The target was the archaeal addiction module toxin RelE: MYNLDIKPEADKIFSKLSKKNKKQLAIIYKKIEEIRNNPEHDYKFLRTPLQSFKRVHIDKHFVLIFKIDHENEIVDIYYFDHHDKVYEWQPKE

The starting antibody Fv, numbered sequentially along each chain, was: VH: QVQLVQSGAEVKKPGASVKVSCKAFGYGYTPQDIHWVRQAPGQGLEWVGWISHDGSETNYAQKFQGRVTMTRDTSISTAYMELSRLRSDDTAVYYCARGGEMLDGADIWGQGTMVTVSS VL: DIQMTQSPSSVSASVGDRVTIACRASESVYLYLNWYQQRPGKAPQLLIYAIDKLHSGVPSRFSGSGSGTDFTLTINSLQPEDFATYYCQQNFREPDTFGGGTKLEIK

The two are predicted to dock like this:
Amino acid sequence: MYNLDIKPEADKIFSKLSKKNKKQLAIIYKKIEEIRNNPEHDYKFLRTPLQSFKRVHIDKHFVLIFKIDHENEIVDIYYFDHHDKVYEWQPKE
Amino acid sequence: QVQLVQSGAEVKKPGASVKVSCKAFGYGYTPQDIHWVRQAPGQGLEWVGWISHDGSETNYAQKFQGRVTMTRDTSISTAYMELSRLRSDDTAVYYCARGGEMLDGADIWGQGTMVTVSS
Amino acid sequence: DIQMTQSPSSVSASVGDRVTIACRASESVYLYLNWYQQRPGKAPQLLIYAIDKLHSGVPSRFSGSGSGTDFTLTINSLQPEDFATYYCQQNFREPDTFGGGTKLEIK
Repeated sequence: MYNLDIKPEADKIFSKLSKKNKKQLAIIYKKIEEIRNNPEHDYKFLRTPLQSFKRVHIDKHFVLIFKIDHENEIVDIYYFDHHDKVYEWQPKE
Repeated sequence: QVQLVQSGAEVKKPGASVKVSCKAFGYGYTPQDIHWVRQAPGQGLEWVGWISHDGSETNYAQKFQGRVTMTRDTSISTAYMELSRLRSDDTAVYYCARGGEMLDGADIWGQGTMVTVSS
Repeated sequence: DIQMTQSPSSVSASVGDRVTIACRASESVYLYLNWYQQRPGKAPQLLIYAIDKLHSGVPSRFSGSGSGTDFTLTINSLQPEDFATYYCQQNFREPDTFGGGTKLEIK
């Protein structure tokens, strides 16, 4: 199972969910665990200019954005939001 | 490794107030939510409440509403719990504990502070 | 409030025994179920979080299982240092609540 790295922006989002929507956070955790166990799965990418990022759906209406570092065996979690808001997302470096 | 160190034991009379401190020490410390849990002698664990990592939010168990106030000073990595209008059944060891961010439980606990309320 | 019912309240067992402790929530707590070990005169220590995840440094003879409302802590091959009281806790809905505890006594 790959290691997990939660980036600052995602960390802030999950901290809010831990207070306001614990059910959704549990679903996200289960999906992250699935990704960490199946890092070789052909996950879909975001569109240009963000095509280096992978995405999966949560609850049909939400999107989890991540990368997989196969060299270091790390899943990097970057963002989570409603699919309507993801097209506005700009990665913070 | 992070440690939570609490203030010393207190003996109080009924009707008084007590303020317990919980200071975080250690390399790599970052502020996290602090929970307060008490244990009467020979009894189980009872959640009192929590304060958010930045001190902006609190929530208290209903039986303590109106008698407990939780605060923190992040500049000195210290959280506080003040319990007022003490009565004999408030006699307990009071623990602070650090909460996690993902589904984690409370992974670090203070040593406990004995509060004795007697006439 | 979510009530946590823990059984048995105490158990006597021998070194090497398998011990199980049950915990039931009055409503679903999803994955928000933790187990703590408290040795006499010490603060509680996290043992298991999210139903079945061992906290760092916890021996593999400890395991958690269950779902929804019904949960179990299992100790395979009991050791002398496992003499303690065990608490389940839900942290799905505030107030966070604990089971009444199970005191494990070694014969």

All structures and binding effects described here were predicted by computation, not measured.

The light-chain changes Y30P and F92M were together expected to weaken binding. Tyr30 had hydrogen-bonded to target Lys23, and Phe92 had rested against target Lys22 and Lys23. Proline lacks tyrosine's hydroxyl and methionine has no ring, but the variant could not be placed reliably on the target, and neither change could be blamed alone. The starting design remained the current lead.

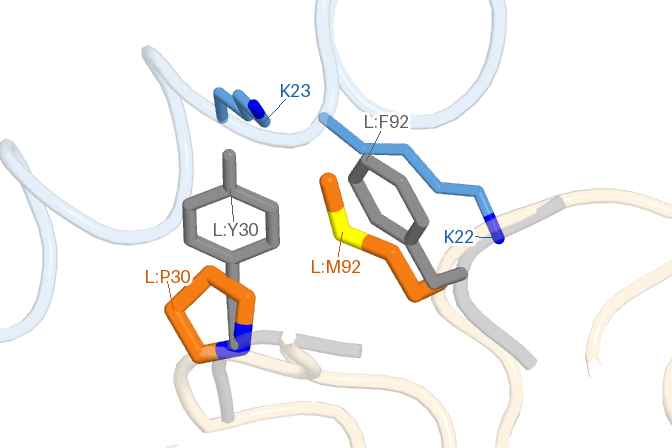
Light-chain Y30P and F92M, with old side chains in gray, new ones in orange, and target Lys22 and Lys23 in blue. These views use one predicted model apiece and draw its polar contacts as dashes; the description keeps to bonds found in a majority of the models.

Heavy-chain E101I with light-chain N91D seemed, in the model, to help binding. Glu101 had sat near the similarly charged target Asp11, whereas Ile101 packed against it, plausibly relieving a repulsion. Asp91 kept the backbone hydrogen bond to target Lys22, and light-chain Ala50 replaced light-chain Lys53 against target Tyr29. Both changes entered the current lead, their separate contributions unresolved.

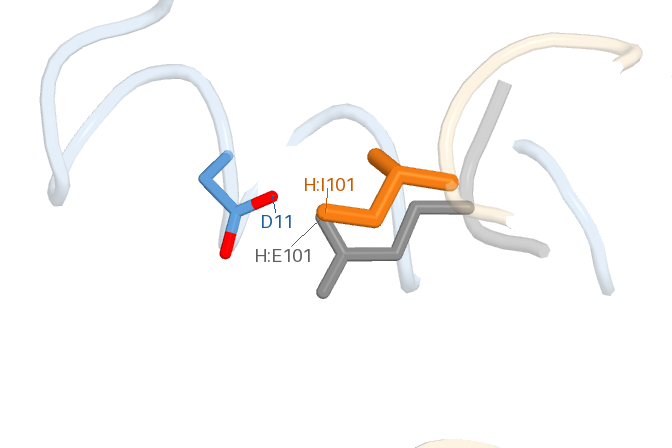
Heavy-chain E101I beside target Asp11.

Were light-chain Y32T made, predicted recognition of the target would deteriorate sharply. Tyr32 had lain against target Lys22 and hydrogen-bonded to its backbone. No dependable binding geometry emerged, but threonine was probably too short to do either job.

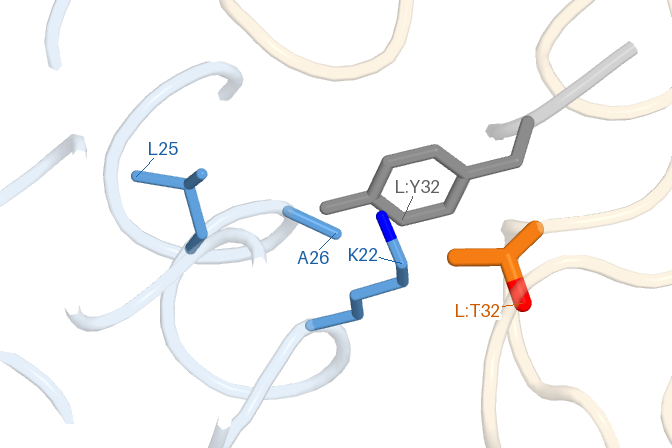
Light-chain Y32T with target Lys22, Leu25 and Ala26.

Light-chain Y32F was expected to weaken binding greatly. Phenylalanine retained the ring but lacked the hydroxyl to bond with the backbone of target Lys22. Although the modelled complex was uncertain, the result suggested that a ring alone was insufficient, and Tyr32 stayed.

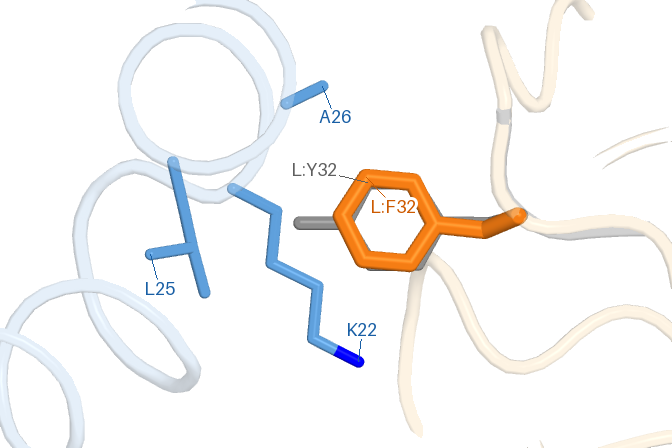
Light-chain Y32F with target Lys22, Leu25 and Ala26.

The heavy-chain pair E57Q and I101L appeared to hurt computed binding and was set aside. Glu57 had made no lasting contact with the target, while Ile101 had touched target Asp11. Leucine's different branching may have fitted less well, but without a trustworthy structure or separate variants, the charge lost at position 57 could not be excluded.

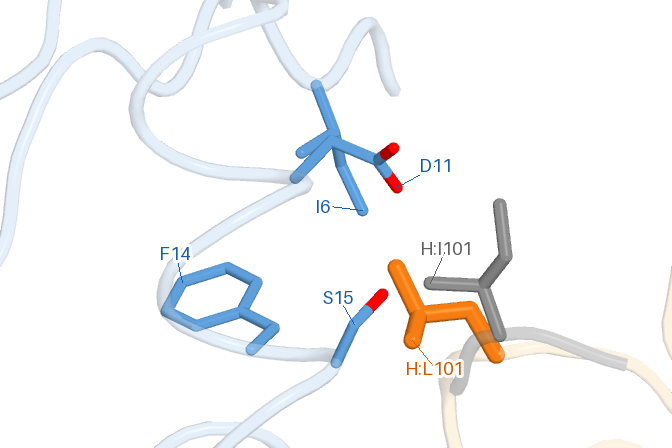
Heavy-chain I101L among target Ile6, Asp11, Phe14 and Ser15.

With light-chain L31I, recognition was predicted to deteriorate markedly. Leu31 had nestled against target Ala26 and Lys30. Isoleucine branches closer to the backbone, which may have spoiled that fit, although the variant's placement was too uncertain to tell. Leu31 was kept.

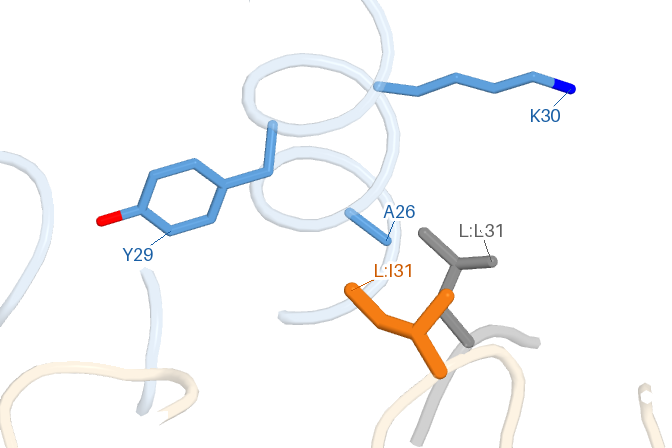
Light-chain L31I near target Ala26, Tyr29 and Lys30.

Heavy-chain L103Y was expected to weaken binding substantially and was not adopted. Leu103 had leaned on target Tyr29. The variant yielded no convincing arrangement with the target, so crowding by the larger, more polar ring was only a possible explanation.

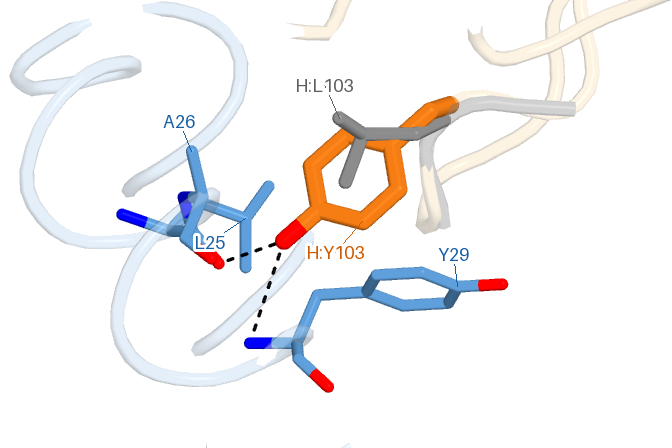
Heavy-chain L103Y near target Leu25, Ala26 and Tyr29.

Heavy-chain H53R seemed to help predicted binding greatly. His53 had no consistent partner on the target, whereas the longer, positively charged arginine formed a salt bridge with target Asp11. Heavy-chain Leu103 also gained contact with target Ala26. The new charge pairing was the likeliest source of the gain, and this variant became the current lead.

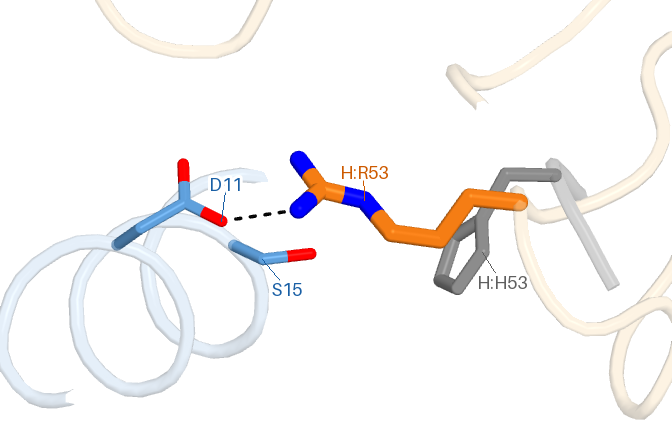
Heavy-chain H53R with target Asp11 and Ser15.

Were heavy-chain W50D made, modelled recognition would continue essentially unaltered. Trp50 had packed against target Lys19, which the short aspartate only grazed. Either that packing mattered little or a negative charge near the lysine offset its loss. The current lead retained Trp50.

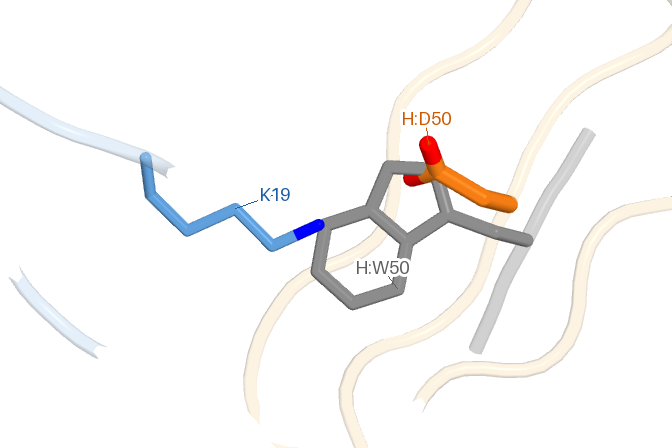
Heavy-chain W50D beside target Lys19.

Heavy-chain I101E combined with light-chain L31I was expected to weaken binding severely. Ile101 had covered target Asp11, Phe14 and Ser15, whereas glutamate scarcely reached Asp11 and brought back a like charge. Residue 31 shifted from target Lys30 to Ala26 and Tyr29, which lost their respective contacts with heavy-chain Leu103 and light-chain Ala50. Either change could have contributed, and neither was kept.

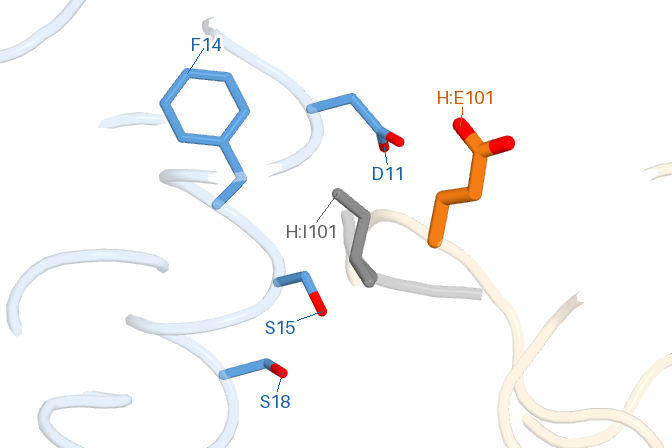
Heavy-chain I101E among target Asp11, Phe14, Ser15 and Ser18.

Heavy-chain L103Y, now made alongside Arg53 in that chain, appeared to hurt computed binding badly. Leucine had fitted against target Leu25, Ala26 and Tyr29, but tyrosine held only Tyr29. Heavy-chain Ile101 also parted from target Asp11, and light-chain Ala50 from target Tyr29, suggesting that the ring displaced its neighbours. A new backbone hydrogen bond between light-chain Phe92 and target Lys22 evidently did not compensate, and Leu103 stayed.

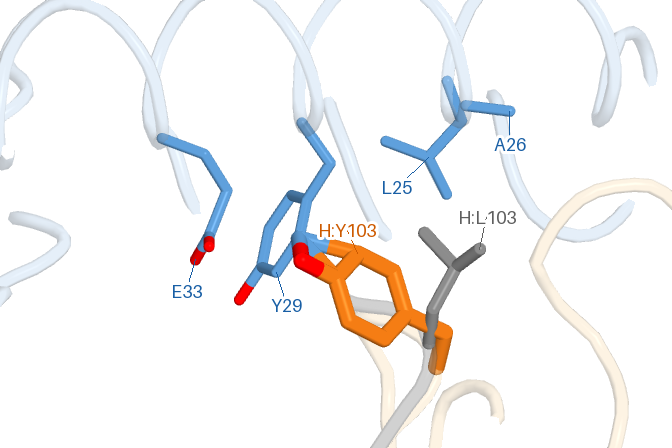
Heavy-chain L103Y with target Leu25, Ala26, Tyr29 and Glu33.

With light-chain Y30N, recognition was predicted to improve, making this variant the current lead. Tyr30 had packed against and hydrogen-bonded to target Lys23, while Asn30 merely brushed target Lys23 and Ala26. The contacts did not explain the gain, though the tyrosine's interactions were apparently dispensable.

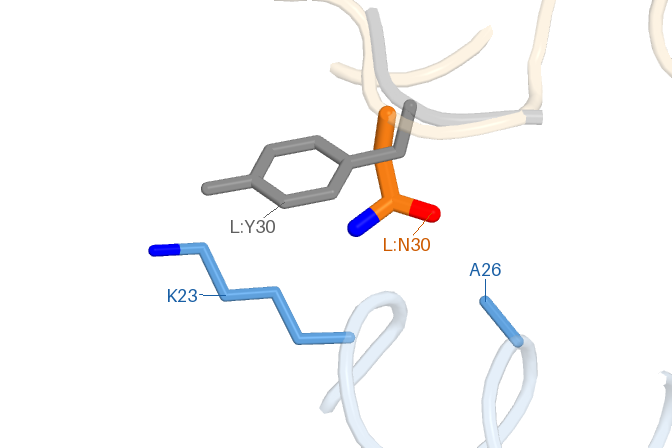
Light-chain Y30N beside target Lys23 and Ala26.

Light-chain L31I, made in this new background, was expected to weaken binding. Isoleucine kept leucine's contacts with target Ala26 and Lys30 and added Tyr29, while light-chain Tyr32 gained target Ala26. However, heavy-chain Leu103 lost target Leu25 and Ala26, and light-chain Ala50 lost target Tyr29. The local gains seemed to come at the expense of neighbouring packing, and the change was dropped.

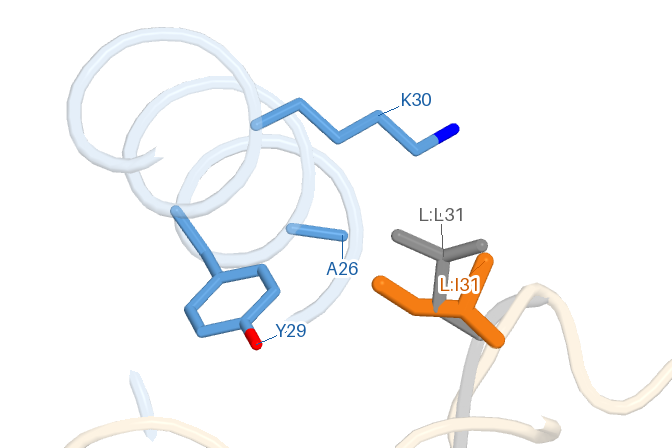
Light-chain L31I with target Ala26, Tyr29 and Lys30.

Heavy-chain I101T seemed neutral for predicted binding. Isoleucine had packed against target Asp11, Phe14 and Ser15; threonine kept the Ser15 contact and hydrogen-bonded to Asp11. The polar interaction plausibly balanced the lost packing, and the current lead kept Ile101.

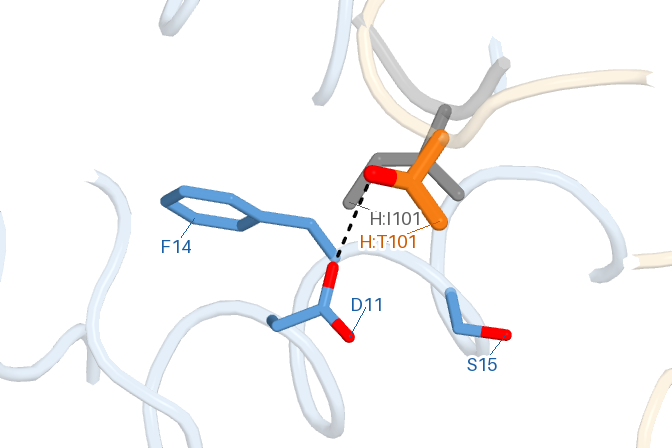
Heavy-chain I101T with target Asp11, Phe14 and Ser15.

Were light-chain N30D and Y32F both made, computed recognition would deteriorate steeply. Asp30, like asparagine, made only glancing contact. Phe32 still lay against target Lys22 but lost the hydrogen bond to its backbone. Heavy-chain Ile101 traded target Ser15 for Ile6, and heavy-chain Leu103 lost target Ala26. Given the earlier result for Y32F alone, the missing hydroxyl was the likelier cause, although N30D was never isolated. Neither change was retained.

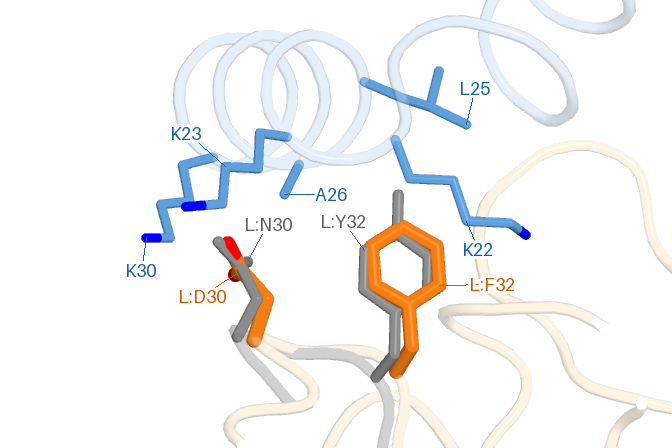
Light-chain N30D and Y32F with target Lys22, Lys23, Leu25, Ala26 and Lys30.

The best design overall carried heavy-chain H53R and E101I with light-chain Y30N and N91D. It had a confidently modelled interface and was predicted to bind far better than the starting design.

Its sequence was: VH: QVQLVQSGAEVKKPGASVKVSCKAFGYGYTPQDIHWVRQAPGQGLEWVGWISRDGSETNYAQKFQGRVTMTRDTSISTAYMELSRLRSDDTAVYYCARGGIMLDGADIWGQGTMVTVSS VL: DIQMTQSPSSVSASVGDRVTIACRASESVNLYLNWYQQRPGKAPQLLIYAIDKLHSGVPSRFSGSGSGTDFTLTINSLQPEDFATYYCQQDFREPDTFGGGTKLEIK

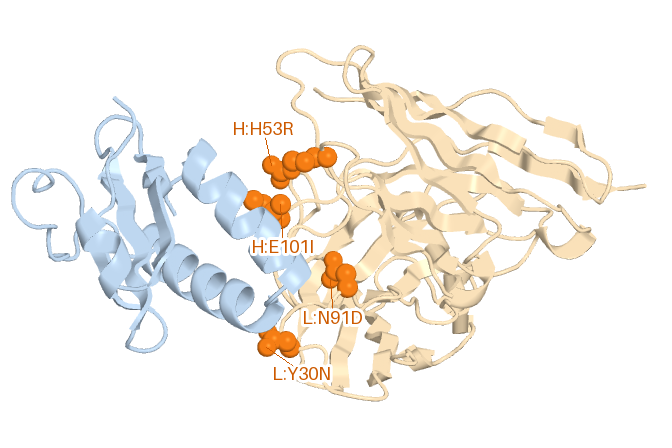
The final complex, with the target in pale blue, the binder in pale orange and side chains differing from the start as orange spheres.

Overall, the predictions favored a binder that met this largely helical surface with a nonpolar centre and complementary charges around it. Heavy-chain Met102, never varied, lay against target Ile6, Phe14, Leu25 and Tyr29, while leucines at heavy-chain 103 and light-chain 31 covered target Leu25, Ala26, Tyr29 and Lys30. Target Asp11 was best served by arginine at heavy-chain 53 and an uncharged isoleucine or threonine at heavy-chain 101. Target Lys22 called for tyrosine, hydroxyl included, at light-chain 32, supported by light-chain Asp91 and Phe92. Salt bridges from heavy-chain Asp33 to target Lys19 and from light-chain Lys53 to target Glu33 were also present, though their value went untested.

Heavy-chain 50 accepted either tryptophan or aspartate, and light-chain 30 did better with asparagine than tyrosine. The predictions argued against removing the light-chain Tyr32 hydroxyl, placing a bulky tyrosine at heavy-chain 103 or isoleucine at light-chain 31, and, on the evidence of paired changes only, putting a negative charge beside target Asp11.